Minibinder variants against a DUF4166 domain-containing protein

The binder covers a largely hydrophobic surface of a DUF4166 domain-containing protein, where a helical stretch of leucine, proline and phenylalanine is bordered by loops and strands carrying aromatic and basic side chains. The binder has 69 residues and meets this surface with two helices.

Target sequence: MDRALTTPLFARVLGPAFATLAAPVQALHAAPLPCRYVGQARIVRGRHWLVPLLAAFAWLPKDGEALPTEVAFSAHGQGEQWARRFGRWSMVSRLWVHEGCLREQLGAVRFEFDLQAREGGIDWSVRRVWAFGLLPLPRRWFGGVRCREAWQGARYTFLVDVTLPWAGALIRYEGWLEPQ

Starting binder: SLEAALANLKETRRRFRAEVREVKEANEEERRAAGGKLEAEAEALQKKIDAAEELMEAFFDEAEAIIRQ

Modelled complex:
């Protein structure tokens, strides 16, 4: 068995900075696979007419105030699959490391992120985006993507807030998870 | 793999078509509730949705062709 398969995906991206993460954040990413986390999320979509169409491409969920939330983490090749569920809506993605950066395939959209450990949490910054892994999209469209993992007490927390320059708010989702 | 890529594309198309249907239905409901007072606005939006749908369906066809090569 390749030792890389037993090293947490995010530890491979963050290197030594992984050890500086707060315990709930580190625990989620270090949990033996497969594993499942459960919690709640609040989801708010933007109001531009394009929002539903754009959301389909990234398999984004519908609005909800206190949606039961589950994330099933499993190994997938040299990376991971994150099978997220918000209420009845599924948002499944594959994540892997490419040249020191995190990549995520979410629906028809492929992202490349830089990760930064900051104040015990993780900030994700968009580097590149492709449609279907083929068509590069202008980087300036994604300057309004904000993604942070953190914690509150013993609970892992997340915030994703996406604004597009030509459509305004696309989606904001935030919530918490704990191991099942 | 080829099967995983095609399944991903198929699911994305399904979600896209469902969202388009919902937006069209919402636009028609708003037109009906307004008693015809928003006819021009509803028609303009319908044309934008139709154009986006046509463009995206062509894009899905092209993406499928590339995946199957």
């Amino acid at each position: 068995m390749d030792r890389a398969l037993t090293t947490p995906l995010f530890a491979r991206v963050l290197g030594p900075a992984f050890a500086t993460l707060a315990a709930p954040v580190q625990a989620l990413h270090a949990a033996p696979l497969p594993c499942r986390y459960v919690g709640q999320a609040r989801i708010v979509r933007g109001r531009h007419w394009l929002v539903p169409l754009l959301a389909a491409f990234a398999w984004l969920p519908k609005d909800g105030e206190a949606l039961p939330t589950e994330v099933a983490f499993s190994a997938h090749g040299q990376g991971e699959q994150w099978a997220r569920r918000f209420g009845r809506w599924s948002m499944v993605s594959r994540l892997w490391v490419h040249e020191g950066c995190l990549r995520e395939q979410l629906g028809a959209v492929r992202f490349e992120f830089d990760l930064q450990a900051r104040e015990g949490g993780i900030d994700w910054s968009v580097r590149r985006v492709w449609a279907f892994g083929l068509l590069p999209l202008p980087r300036r469209w994604f300057g309004g993507v904000r993604c942070r993992e953190a914690w509150q007490g013993a609970r892992y927390t997340f915030l994703v807030d996406v604004t597009l320059p030509w459509a305004g708010a696309l989606i904001r989702y935030e919530g918490w998870l704990e191991p099942q | 793999s080829l099967e995983a890529a095609l399944a991903n594309l198929k699911e994305t198309r399904r979600r896209f078509r469902a969202e388009v249907r919902e937006v069209k239905e919402a636009n028609e409901e708003e037109r009906r509730a307004a008693g015809g007072k928003l006819e021009a606005e509803a028609e303009a939006l319908q044309k934008k949705i139709d154009a986006a749908e046509e463009l995206m369906e062509a894009f899905f066809d092209e993406a499928e062709a590339i995946i199957r090569q």

At the start, binder helix 1 runs over target P52, L53, A56 and W59, while helix 2 spans target W49, F57, F132 and L134. All structures and binding changes here are computed, not measured. Each design is made from and compared with the reference, the best binder so far, which is initially the starting one.

Design 1. The V23W+I66V variant shows far poorer predicted binding. In the reference, binder V23 rests on target P52 and binder I66 on target L134. Tryptophan may crowd the first site and valine may fall short at the second, but the variant has no reliable pose to check either idea against.

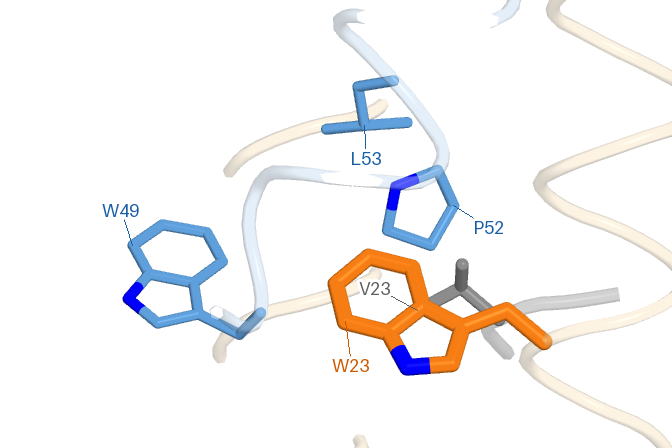
Binder V23W near target W49, P52 and L53, with the old side chain gray, the new one orange and target residues blue. These views use one predicted model apiece and draw its polar contacts as dashes; the description keeps to bonds found in a majority of the models.

Design 2. What L9A+E19K+L45F does is sharply reduce predicted binding. Binder L9 and L45 originally touch target F132 and W49 respectively, and binder E19 forms salt bridges with target R45 and K62. Lysine would bring like charges together, although the variant's placement is too uncertain to single out that swap.

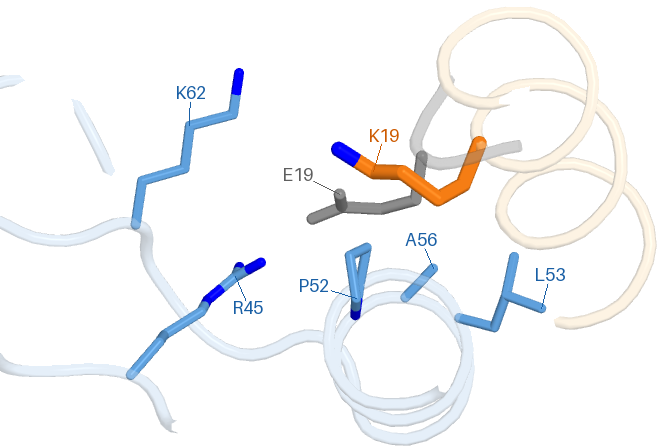
Binder E19K with target R45, P52 and K62.

Design 3. The E11L+K48L change badly hurts modelled binding. Binder E11 lies against target W59 in the reference, and binder K48 against target W49. Long charged side chains can lay their carbon stems along an aromatic ring while their tips stay in water, which leucine may not imitate. No dependable complex emerges.

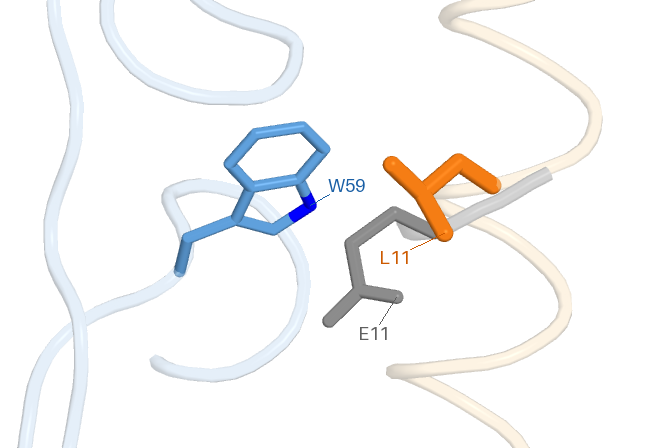
Binder E11L beside target W59.

Design 4. With E11R+R15Y+E19D in place, predicted binding falls steeply. The new contacts are unresolved. Previously, binder E11 and R15 share target W59, and the arginine also touches target A56 and hydrogen-bonds to the backbone of target S90. Tyrosine may fit that site poorly, while the other swaps reverse one charge and shorten a salt-bridging side chain.

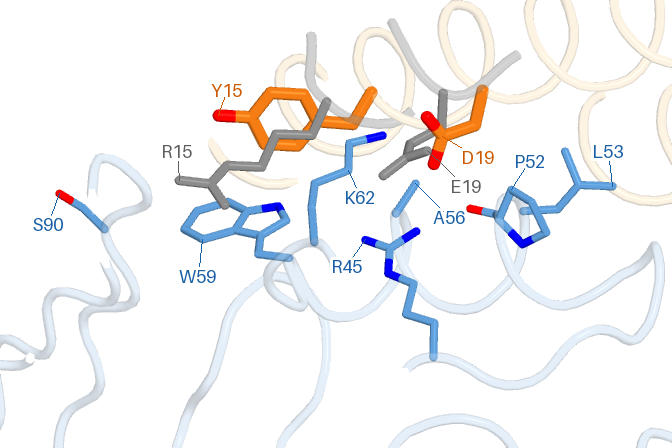
Binder R15Y+E19D with target R45, W59, K62 and S90.

Design 5. If E19A+A52F+I66K is introduced, the predicted verdict for binding is a large improvement. Binder A19 gives up the salt bridges to target R45 and K62, keeps target P52 and adds target L53, which binder V23 now reaches too. Binder F52 covers target W49, L50 and L53, where alanine meets only the tryptophan. Binder K66 retains the contact with target L134. Better burial of the target helix plausibly outweighs the lost charge pairs, though no swap is tested alone. This design becomes the reference.

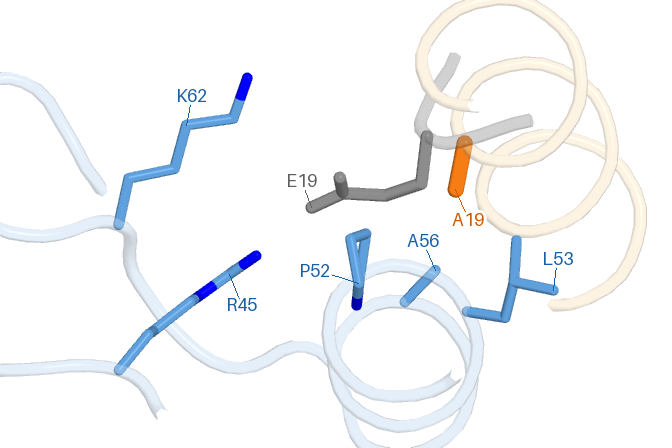
Binder E19A with target R45, P52, L53 and K62.

Design 6. The N8R+F52W variant shows much weaker computed binding. In the reference, binder N8 hydrogen-bonds to the backbone of target G107, and binder F52 fits against target W49, L50 and L53. Both replacements are larger and may overfill these sites, but the model cannot place the variant with confidence.

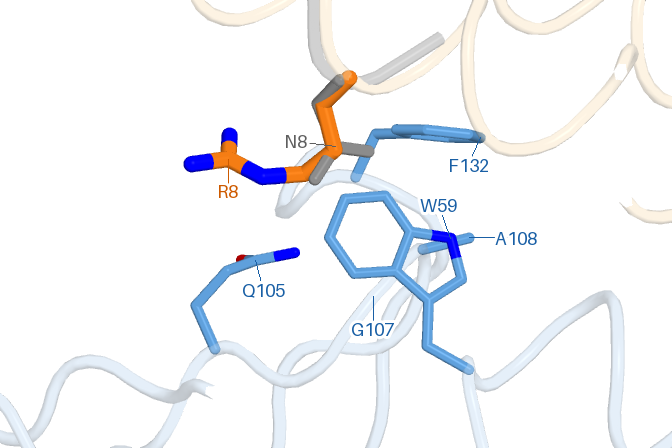
Binder N8R with target W59, G107 and A108.

Design 7. What A19S+A40E+A65E does is greatly reduce predicted binding. Binder S19 keeps target L53 and hydrogen-bonds to the backbone of target P52, where alanine simply packs. Binder positions 40 and 65 have no lasting target contact before or after, and binder K66 and I67 gain target L135 and L134 respectively. A hydroxyl may be costly to bury here, but the contacts do not clearly explain the loss.

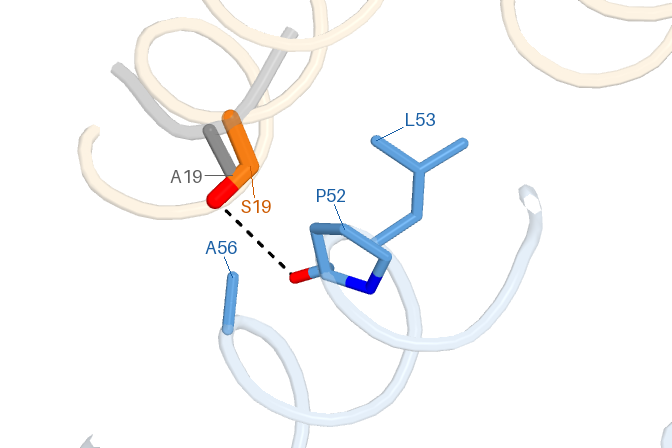
Binder A19S with target P52, L53 and A56.

Design 8. The R15L+F16W+A19V change severely hurts expected binding. Binder R15 originally lies on target A56 and W59, while binder F16 and A19 both meet target L53. Enlarging two neighbours over the same leucine could push the helices apart, although no trustworthy pose confirms this.

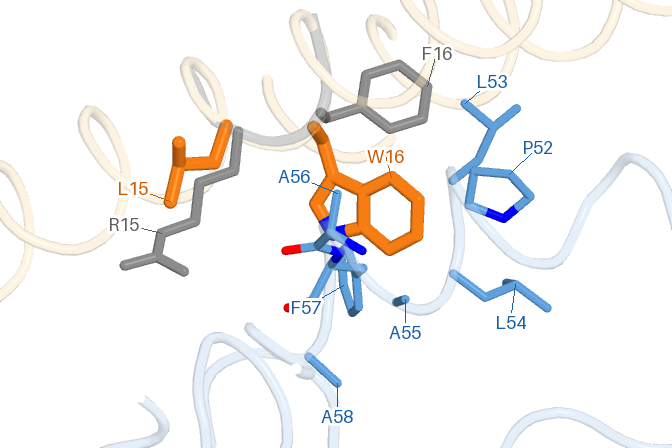
Binder R15L+F16W laid onto the reference pose, with target L53, A56 and F57.

Design 9. With E11S+R15K+V20M in place, modelled binding drops a long way. Both binder E11 and R15, which flank target W59, are shortened, and compact binder V20 on target L53 becomes long and flexible. Poorer cover of the tryptophan is one possible cause, but the new arrangement is uncertain.

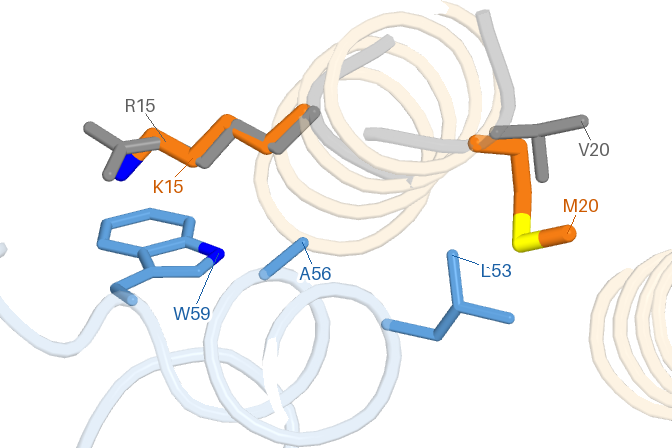
Binder R15K+V20M laid onto the reference pose, with target L53, A56 and W59.

Design 10. If L9F+A19G+K48A is introduced, the computed verdict is severely impaired binding. No clear pose results. Glycine removes the methyl group facing target P52 and L53 and tends to loosen helices. Alanine lacks the lysine stem that lies on target W49, and phenylalanine adds bulk beside target F132. Any of these could contribute.

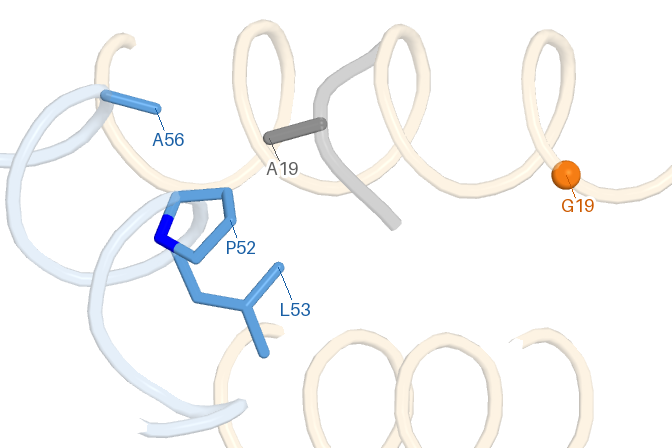
Binder A19G laid onto the reference pose, with target P52, L53 and A56.

Design 11. The T12L+R15G+V20W variant shows far poorer predicted binding. Binder T12 touches target F57 and F132 in the reference and makes a hydrogen bond to target W59 that a leucine side chain cannot. Glycine would further uncover that ring, and tryptophan may crowd target L53. The variant's own contacts cannot be established.

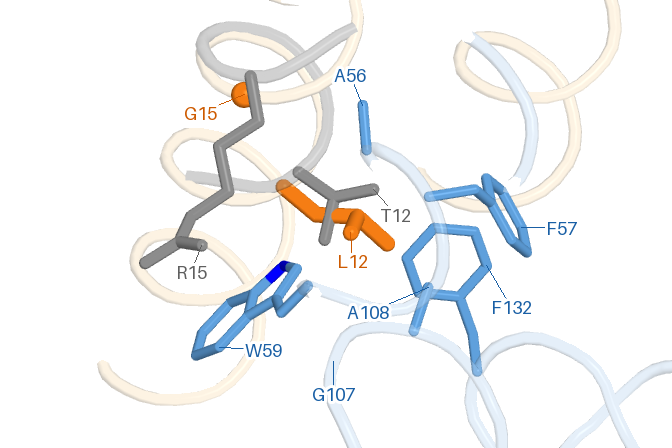
Binder T12L+R15G laid onto the reference pose, with target F57, W59 and F132.

Design 12. What R15K+E22G+K66R does is reduce predicted binding. Binder K15 keeps target W59 but loses target A56, binder G22 forfeits the salt bridge to target K62, and binder R66 meets target L135 instead of L134. The thinner contact along helix 1 is a plausible cause.

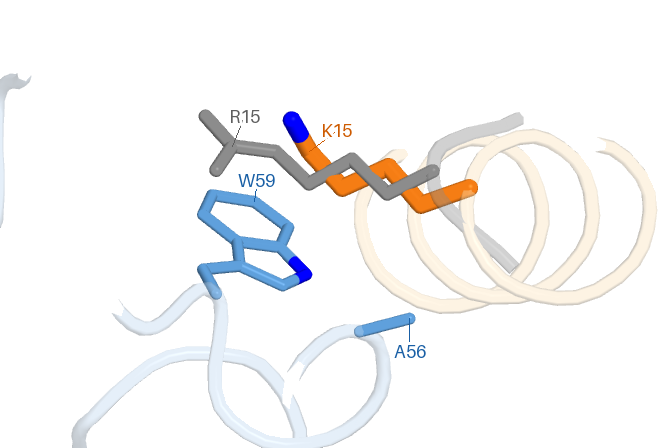
Binder R15K with target A56 and W59.

Design 13. The A5L+A34S change helps computed binding. Neither binder position holds a steady target contact before or after, and the only gain is binder N8 settling against target G107. The contacts leave the improvement largely unexplained. Both swaps pass into the new reference.

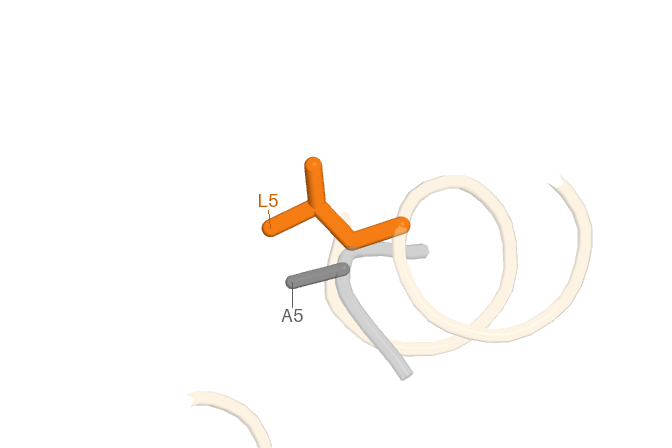
Binder A5L, with no target residue close enough to draw.

Design 14. With V20I+F52Y+F60E in place, predicted binding falls sharply. Binder I20 only grazes target L53, and binder Y52 keeps target L50 but loses L53. Binder E60 leaves target F57 and F132, both of which phenylalanine touches. Elsewhere, packing on target G107 and A131 disappears, while binder T12 gains a hydrogen bond to the backbone of target A108. The lost hydrophobic cover probably dominates.

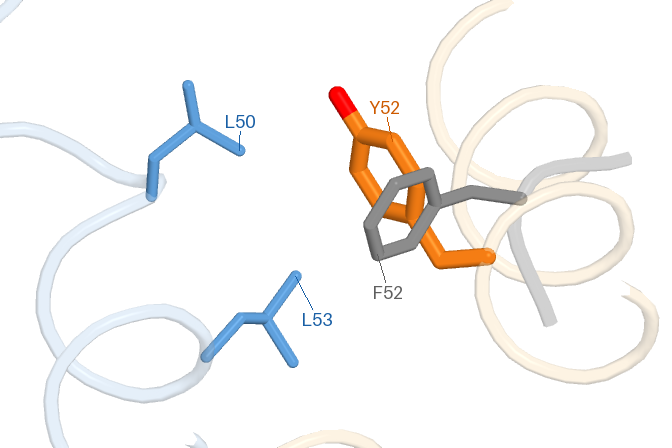
Binder F52Y with target L50 and L53, the old binder laid onto the new pose.

Design 15. If L9I+T12I+K48Y is introduced, the expected verdict is a large loss of binding. The model finds no convincing placement. Isoleucine lacks the hydroxyl with which binder T12 can bond to target W59, which may matter, but the other swaps also reshape side chains resting on target F132 and W49.

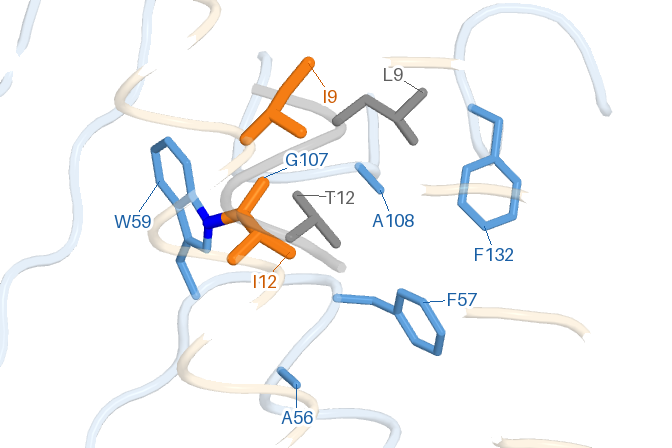
Binder L9I+T12I with target F57, W59, A108 and F132.

Design 16. The E11R+E22D variant shows poorer modelled binding. Binder R11 still lies on target W59, but binder D22 loses the salt bridge to target K62, presumably because aspartate is shorter. Binder R15 also loses its hydrogen bond to the backbone of target S90, and binder N8 and A19 stop packing against target G107 and P52 respectively, suggesting that helix 1 shifts.

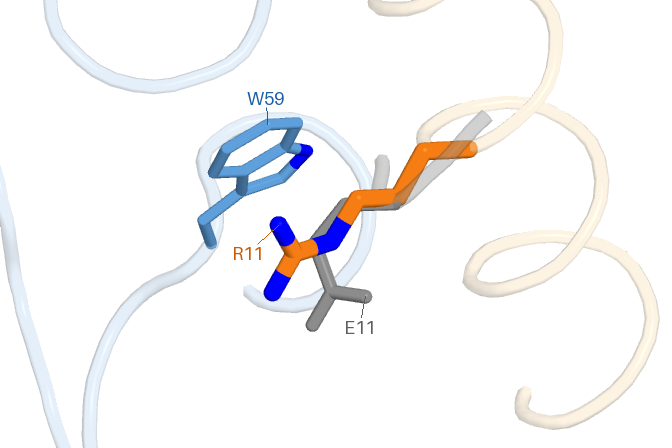
Binder E11R beside target W59.

Design 17. What L5A+L9N+F60I does is boost predicted binding. Binder position 5 returns to alanine, still clear of the target. Binder N9 lets go of target F132, and binder I60 keeps that ring but loses target F57. Binder F52 now reaches target F57, binder M56 target F132, and binder E62 target L134, while packing on target G107, A108 and A131 is lost. The smaller side chain at binder position 60 may let helix 2 settle differently, though its effect is not isolated. This design becomes the reference.

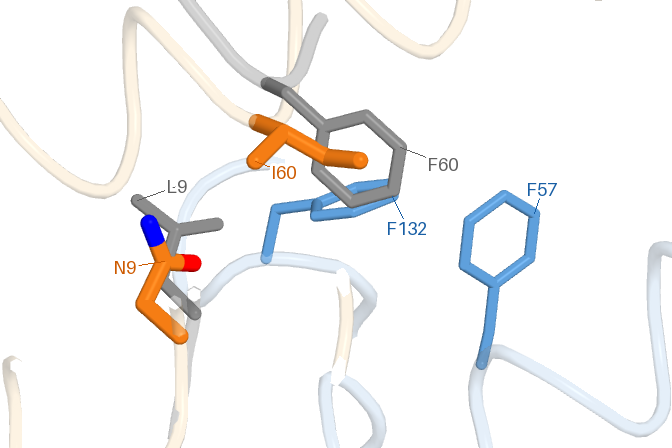
Binder L9N+F60I with target F57 and F132.

Design 17 is the best overall, with a confidently modelled interface and far better predicted binding than the start. It carries L9N+E19A+A34S+A52F+F60I+I66K.

Final binder: SLEAALANNKETRRRFRAAVREVKEANEEERRASGGKLEAEAEALQKKIDAFEELMEAFIDEAEAKIRQ

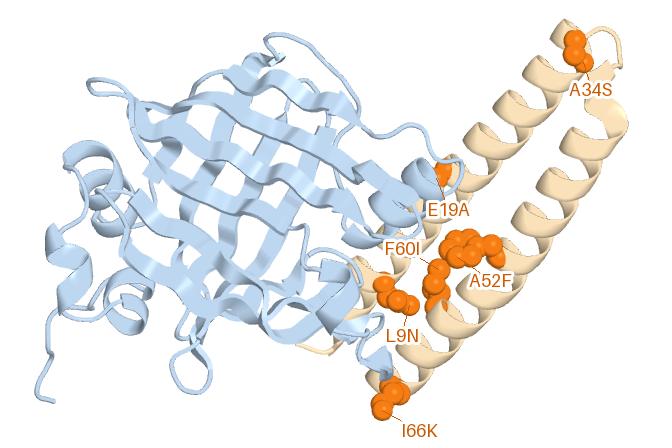
The final complex, with the target pale blue, the binder pale orange and side chains that differ from the start as orange spheres.

The predictions favor close hydrophobic cover of target P52, L53 and F57, supplied by a small alanine at binder position 19, valines at 20 and 23, and phenylalanines at 16 and 52. Binder M56, F59, I60 and A63 give target F132 a nonpolar surround, while binder L45, K48 and I49 cover target W49. At target L134, long charged side chains such as binder E62 and K66 are tolerated.

The favored polar anchors are binder N8 and R15 for the target backbone at G107 and S90, binder T12 for target W59, and a full-length glutamate at binder position 22 for target K62. Salt bridges from binder position 19 appear dispensable. The predictions disfavor designs that add bulk at binder positions 16, 20 or 23, replace binder T12, R15 or F52, shorten binder E22, or put a charge at binder position 60. Because every design combines swaps, these preferences are inferences about individual positions.